Researcher: The CNA-B domain of Dictyostelium discoideum Colossin-A poses a double chemical problem: its strands carry backbone groups that need hydrogen bonds and hydrophobic side chains that need shelter from water.

The target is: SDVSITLTNSGNGETSTIQTDVDGNYNFNHLLAGDYCIKVTQPDQYQFVVTSDDSVVDSTGEYCFKLT

The starting minibinder is: GETFKSQDEAIKYFEDYAKKEGYKYNIKVKEIKGKTFVRVKLYDKDGLVMPRVFVYDKDKKKYVQIGSINISKDKDGYYNLQISHKFYPFFLN

In silico complex, binder last:
């Protein structure tokens, strides 16, 4: 899909933005321990697709977690 | 992944699992455009573990998993994060 996910390291502000791979997954590799947030960024005119016949428009916030 | 015939079954499963493992939990049912979702967030002392999202599939008559986050640590001490989802309700706070 054309949906992008941005991963931010909260400690240093570094960001990575990727789109889905061929299997429909988003992978962030080689991460250090620290605090991270994920934010979904979608292109204009796109809606999230829940199933093959539906779309969902949603308010997207950051999702934050710690890697220890 | 797990499937559930009702939202109550899904909620009970993860509440019981969280209590057994000692996790805190936040489990919400959300209705968006006629679809019902169960969003599961479990927490340990270090943060969120095992996030999952389920949607009711009318054809299968059960809740099926549509989202997850998996974290792995390699031998060099670096982490790999895999996010699998068709829909982003579990990114809502």
């Amino acid at each position: 899909s054309d949906v992008s996910i941005t991963l931010t390291n909260s400690g240093n502000g570094e960001t990575s933005t990727i789109q889905t791979d061929v299997d429909g997954n988003y992978n962030f590799n080689h991460l250090l321990a620290g605090d991270y947030c994920i934010k979904v960024t979608q292109p204009d005119q796109y809606q999230f697709v829940v199933t093959s016949d539906d779309s969902v428009v949603d308010s997207t916030g950051e999702y934050c977690f710690k890697l220890t | 992944g797990e499937t559930f015939k009702s939202q109550d079954e899904a909620i009970k499963y993860f509440e019981d699992y969280a209590k057994k493992e000692g996790y805190k939990y936040n489990i919400k049912v959300k209705e968006i455009k006629g679809k019902t979702f169960v969003r599961v967030k479990l927490y340990d002392k270090d943060g969120l573990v095992m996030p999952r999202v389920f949607v009711y599939d009318k054809d299968k008559k059960k809740y099926v998993q549509i989202g997850s986050i998996n974290i792995s640590k390699d031998k060099d001490g670096y982490y790999n994060l895999q996010i699998s989802h068709k829909f982003y309700p579990f990114f809502l706070n």

Modeller: Every structure and binding change here is computed, not measured. Residues are the binder's unless assigned to the target. Each step modifies the incumbent, the best design so far, and only improvements carry forward.

Researcher: Take I32T, K35H, I83V and H85F. I32 grazes the target, K35 meets target V50 and D54, I83 target I5, Y26, F28 and I38, and H85 target Y26. Should these replacements be avoided?

Modeller: Not necessarily; they are predicted to be neutral. The pose is too uncertain to interpret.

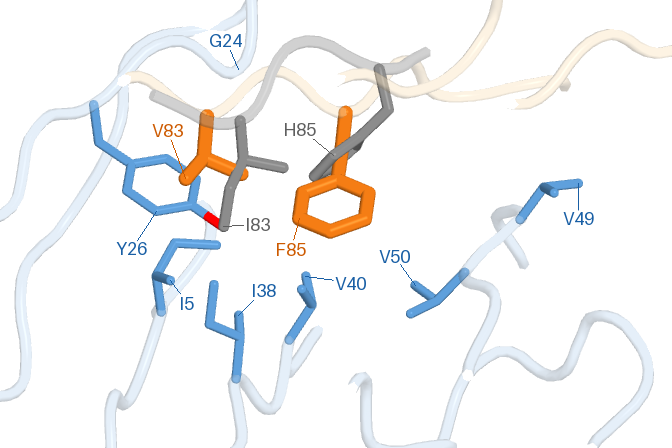
H85F and I83V, old side chains gray and new orange, with target residues including I5, Y26 and I38 in blue. Throughout, dashed lines are the polar contacts of just the one model drawn; the text follows the consensus of the predictions, so the two can differ.

Researcher: Y78 touches target H30 and L32, Q82 target N25, and Y88 target F48. Would Y78K, Q82Y and Y88M be a step backward?

Modeller: No, more like standing still, by prediction. K78 adds target L31, Y82 moves to target N27, and M88 adds target V40. Losses elsewhere in the shifted pose may offset this.

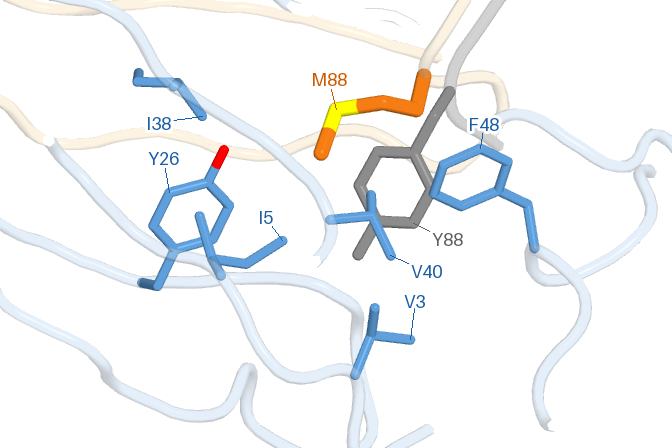
Y88M with target V40 and F48.

Researcher: Consider I32L, N80Y, L81F and L92K. N80 hydrogen-bonds to target H30's backbone, L81 rests on target F28 and F65, and L92 on target S59. Is this a weaker or stronger partner?

Modeller: Weaker, the prediction suggests. The larger rings may fit poorly, but no reliable pose confirms that.

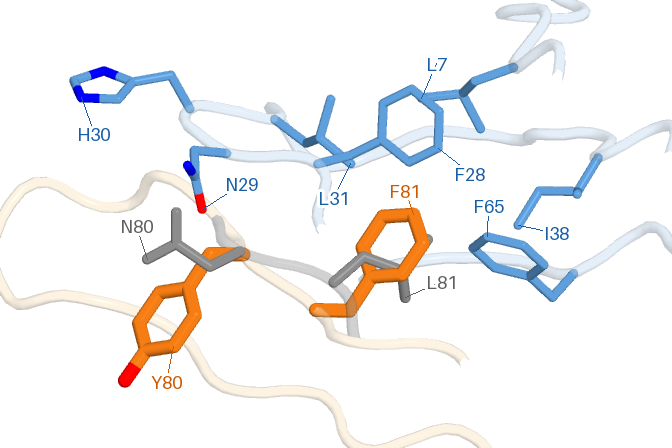
L81F and N80Y with target F28, H30 and F65.

Researcher: E2 and R39 lack steady target contacts, V55 touches target V50, and Y78 target H30 and L32. Is the E2L, R39Q, V55K, Y78L variant going to bind worse?

Modeller: No, about equally, as modelled. K55 forms a salt bridge with target D54 and L78 adds target L31, but the pose shifts and F37 leaves target V50, perhaps an even trade.

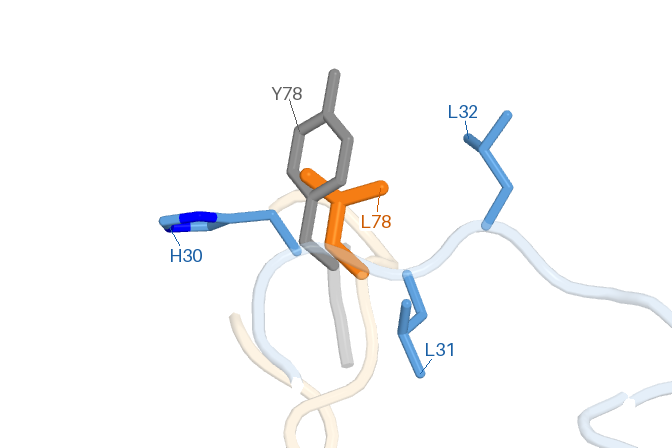
Y78L with target H30, L31 and L32.

Researcher: F14L and Y17F alter helix residues with no lasting target contact. Where does this variant stand against the incumbent?

Modeller: Behind it in predicted binding, with no dependable pose. These residues may support the binder's own fold.

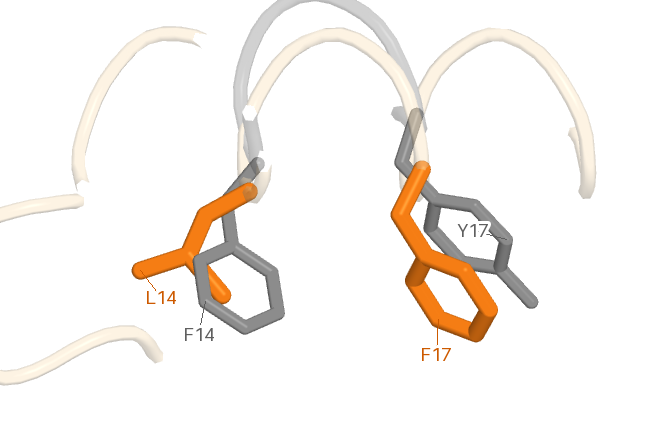
F14L and Y17F, with the old binder overlaid on the new pose and no target residue close enough to draw.

Researcher: I71 touches target L67, while Y78, L81 and I83 lie along the target from Y26 to L32. Do I71W, Y78N, L81V and I83V leave binding unchanged?

Modeller: Yes, predicted binding is about the same, though the unresolved pose offers no explanation.

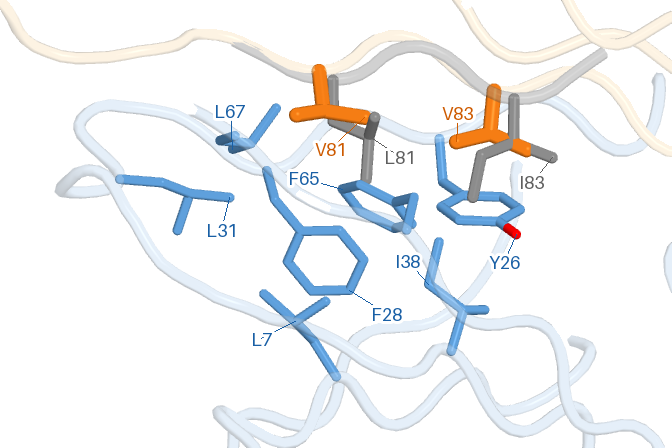
L81V and I83V with target Y26, F28 and F65.

Researcher: Loop residue K33 touches target V56, and K86 has no steady target partner. Should K33I with K86L be avoided?

Modeller: No, the pair boosts predicted binding and carries forward. I33 only brushes target S1 and Q45, and L86 holds nothing, so their contacts explain little. The shifted pose, bringing H85 against target G24, may contribute.

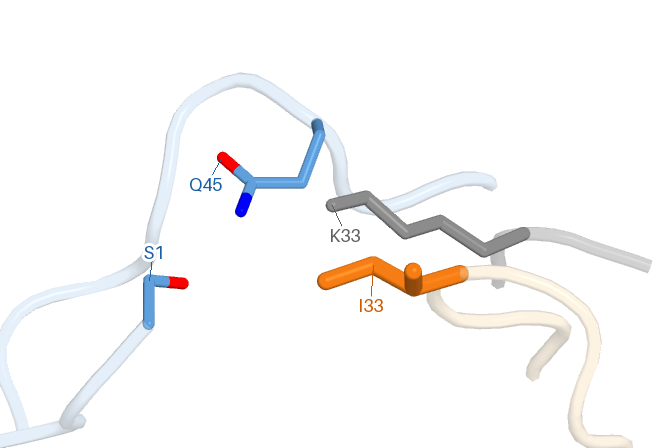
K33I with target S1 and Q45, the old binder overlaid on the new pose.

Researcher: K41 now forms a salt bridge with target D58, S84 skims target G24 to Y26, and H85 touches target T20 and G24. Would K41E, S84N and H85Y set the binder back?

Modeller: No, predicted binding stands still. E41 hydrogen-bonds to target Y63 and N84 to target N25, but Y85 makes scant contact and I71 leaves target L67, possibly cancelling the gains.

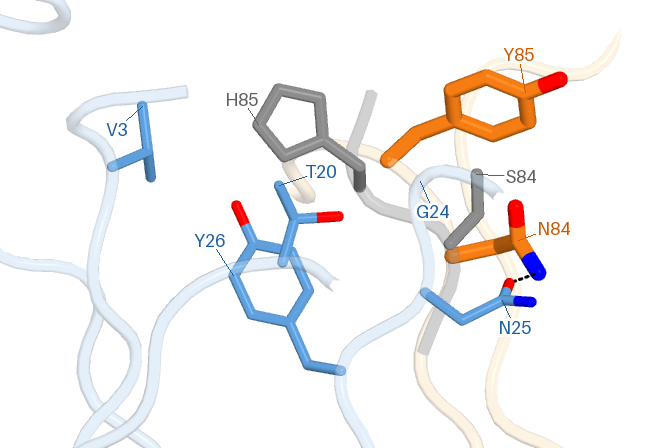
H85Y and S84N with target G24, N25 and Y26.

Researcher: Now S84N and H85Y come with G67F and F87P, at two positions lacking steady target contact. A weaker or stronger partner?

Modeller: Stronger, it appears from the prediction, making this the incumbent. In a shifted pose, F67 covers target I38 and V50, and P87 meets target V3 and Y46. N84 hydrogen-bonds to target D23, G24 and N25, while Y85 lies against target V3, V40 and V50 and hydrogen-bonds to target Q42. The rings plausibly bury hydrophobic surface. Since the previous step also has N84 and Y85, their fit seems to depend on the accompanying replacements.

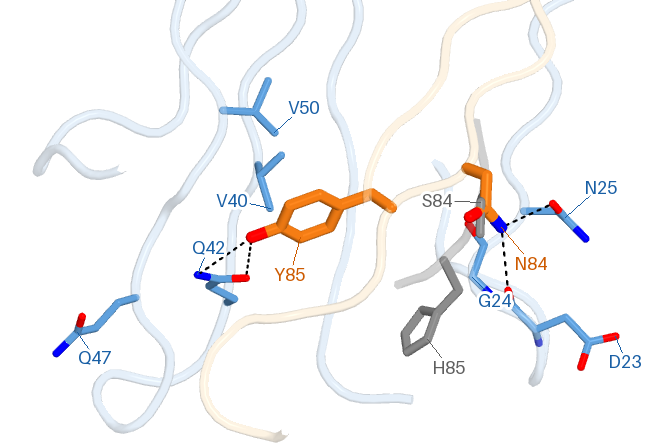
H85Y and S84N with target D23, G24, N25, V40 and Q42.

Researcher: I33 has no steady target contact, P51 touches target Y63, and Q82 grazes target N25 to N27. Are I33K, P51V and Q82S going to worsen binding?

Modeller: No, it is predicted to be slightly better, so all three stay. V51 retains target Y63, S82 hydrogen-bonds to target N27, and the restored K33 brushes target Q47. Valine may suit a strand better than proline, though its effect is not isolated.

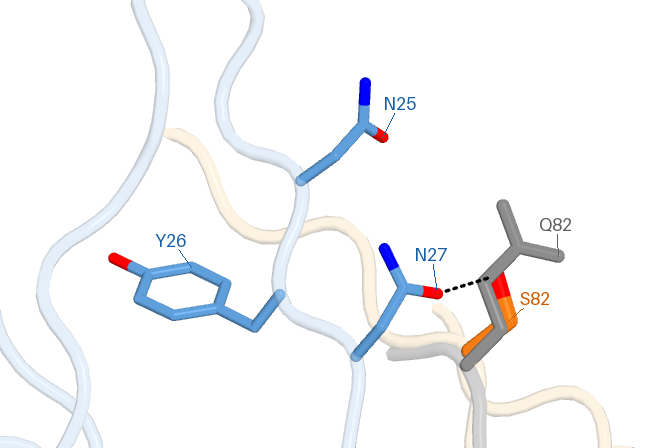
Q82S with target N25, Y26 and N27.

Researcher: I66 skims target V49, F67 covers target I38, F48 and V50, and S82 bonds to target N27. Where do I66V, F67Q and S82K leave the design?

Modeller: Behind the incumbent in computed binding. V66 has no steady contact, Q67 merely grazes target V57, and K82 touches target N27 without the hydrogen bond. Uncovering the hydrophobic patch is a likely cost.

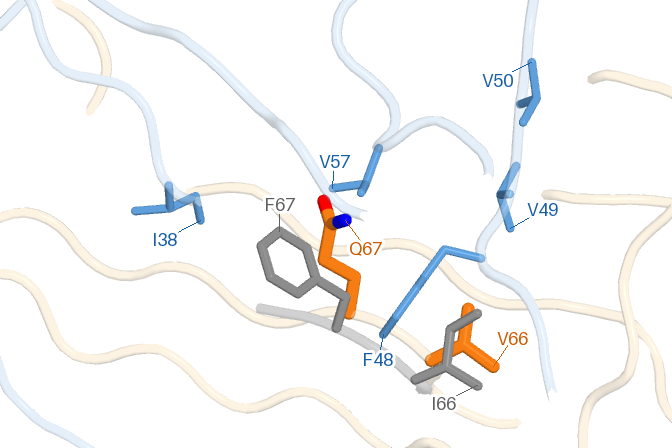
F67Q and I66V with target I38, F48, V49 and V50.

Researcher: K28 has no steady target partner, N80 bonds to target H30, and Y85 nestles among target V3, V40, Q42 and F48. Do K28Y, N80V and Y85N leave binding unchanged?

Modeller: No, predicted binding falls sharply. Y28 reaches target T51 and S52, and N85 bonds to target Y26, but the ring's packing at 85 and the hydrogen bond at 80 vanish. Both losses may matter.

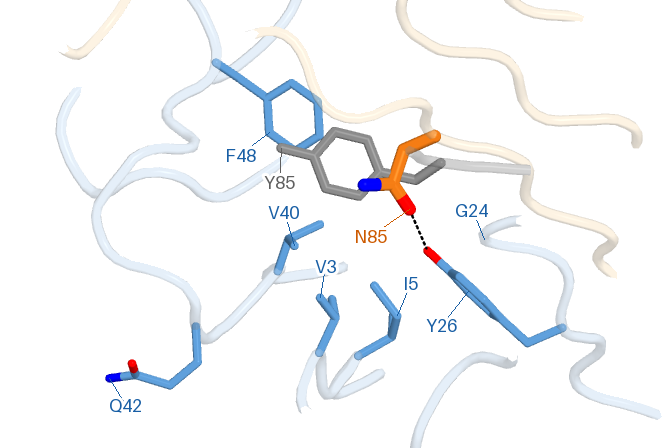
Y85N with target V3, Y26, V40, Q42 and F48.

Researcher: N26 makes no lasting target contact, K41 skims target S52, D53 and Y63, and I69 touches target Y63. Should N26D, K41E and I69L be avoided?

Modeller: No, they raise predicted binding and are kept. E41 hydrogen-bonds to target Y63, L69 meets target F65, and D26 stays uninvolved. Carboxylate suits a tyrosine hydroxyl, and a new salt bridge from K30 to target D54 may help. Still, K41E also appears in an earlier neutral set, so it cannot take sole credit.

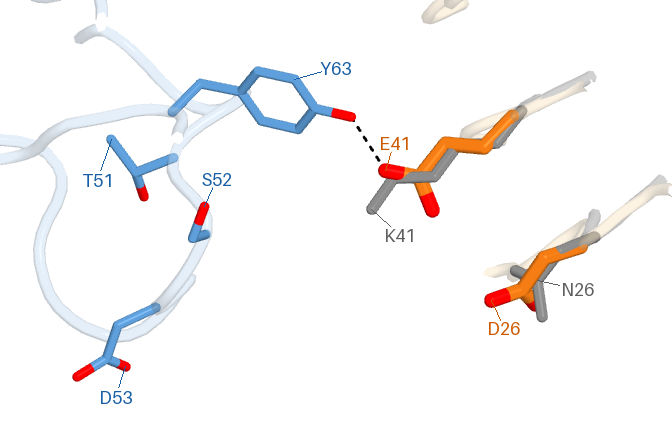
K41E and N26D with target S52, D53 and Y63.

Researcher: K62R, S72T and L86Q all replace residues without steady target contacts. Would they be a step backward?

Modeller: No, the prediction has them standing still. Q86 bonds to target D23's backbone, perhaps gaining little over bonding to water.

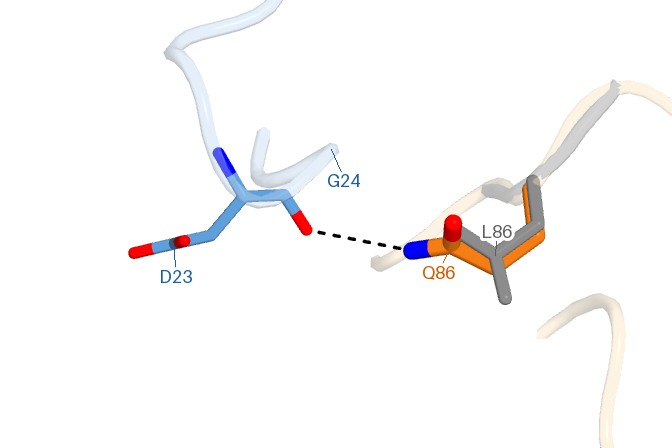
L86Q with target D23 and G24.

Researcher: I32 touches target V49, L48 target F65, and Y79 target L31, A33, L67 and T68. Do I32Y, L48F and Y79L make a weaker or stronger partner?

Modeller: Apparently neither, as modelled. Y32 bonds to target Q47 and F48 adds target Y63. L79 loses the hydrogen bond to target T68 but keeps its packing and backbone pairing, which may suffice.

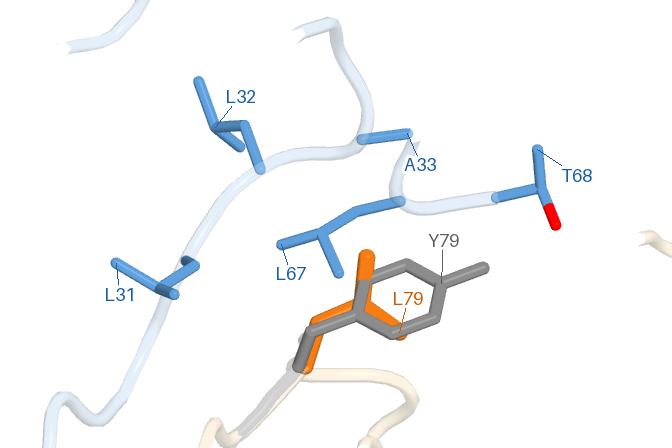
Y79L with target L31, A33, L67 and T68.

Researcher: Take just S72T and L86Q, again at positions without steady contacts. Is this variant going to bind worse?

Modeller: No, it is expected to bind about equally. Q86 again bonds to target D23, and omitting K62R seems immaterial.

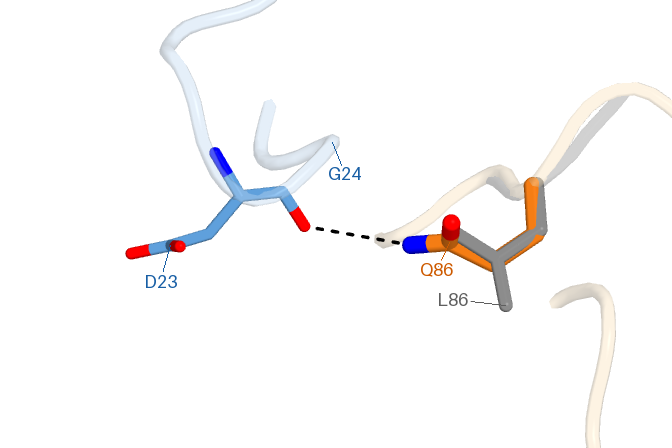
L86Q beside target D23 and G24.

Researcher: Y25K, K35N, Y43F and S72T change residues with no firm hold on the target. Where does that variant stand?

Modeller: Level with the incumbent in predicted binding, probably because the new residues do not engage the target either.

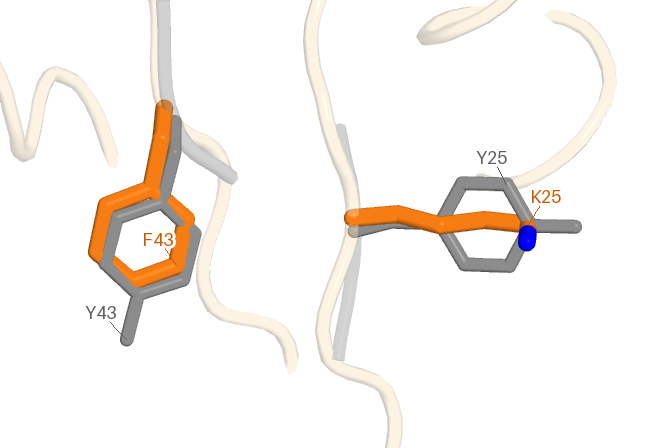
Y25K and Y43F, with no target residue near enough to draw.

Researcher: Y78 touches target H30 and L32, L81 sits among target L7, F28, L31, F65 and L67, and L86 remains free. Do Y78F, L81I and L86N leave binding unchanged?

Modeller: No, predicted binding rises slightly, and they carry forward. F78 keeps the same partners without a hydroxyl, I81 packs against target L7, L31 and F65, and N86 grazes target D23 and G24. Isoleucine's preference for strands may help, but the contacts show no clear cause.

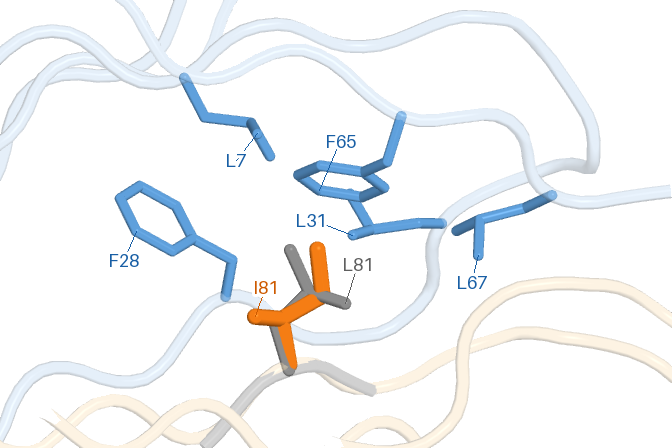
L81I with target L7, F28, L31 and F65.

Researcher: I81 occupies that pocket, I83 touches target I5, Y26 and I38, and P89 target Y46. Should I81Y, I83A and P89L be avoided?

Modeller: Yes, predicted binding drops steeply, although backbone pairing survives. Y81 bonds to target Y26 but leaves target L7 and L31, A83 loses target I5 and I38, and L89 disengages. Poorly filled hydrophobic pockets are a plausible cause.

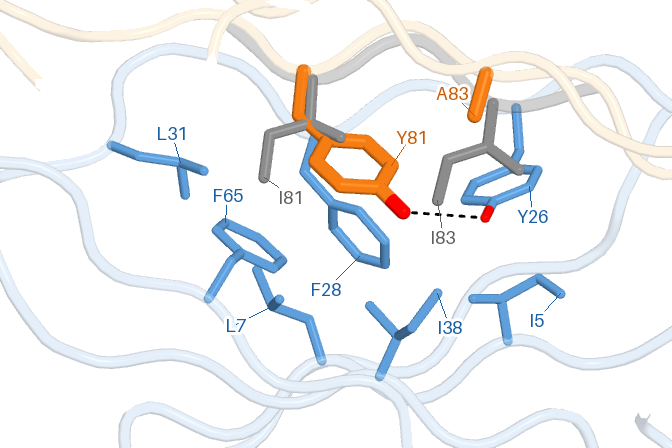
I81Y and I83A with target I5, L7, Y26 and I38.

Researcher: Which design comes out best overall?

Modeller: The incumbent that gains Y78F, L81I and L86N, predicted to bind far better than the start: GETFKSQDEAIKYFEDYAKKEGYKYDIKVKEIKGKTFVRVELYDKDGLVMVRVFVYDKDKKKYVQIFSLNISKDKDGFYNISINYNPYPFFLN

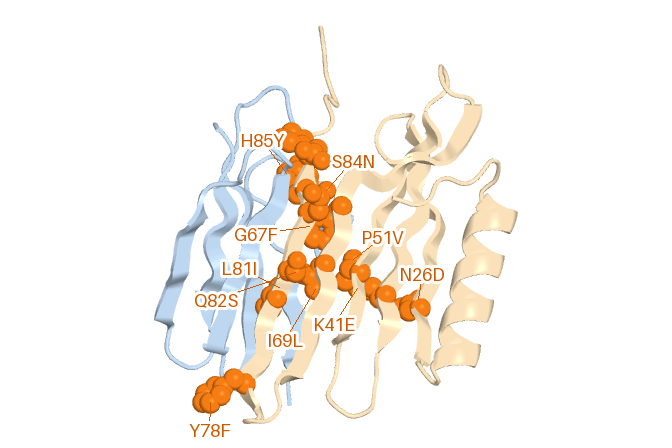
The final complex, target pale blue and binder pale orange, with side chains that differ from the start as orange spheres.

Researcher: What does this target want from a binder?

Modeller: The predictions favor a strand, residues 78 to 85, whose backbone pairs with target G24, Y26, F28, H30 and L31. Hydrophobic side chains at 79, 81 and 83 alternate with small hydrogen-bonding ones, N80, S82 and N84. Y85 supplies both packing and a hydrogen bond, with P87 and P89 against target Y46.

Beside that strand, they favor an aromatic ring at 67 over target I38, F48 and V50, an acceptor at 41 for target Y63, and positive charges at 30 and 39 for target D54. They disfavor sets that put small or flexible polar residues at 67 or 85, remove N80, or combine a ring at 81 with alanine at 83. Because the replacements come in groups, each single-position preference remains an inference.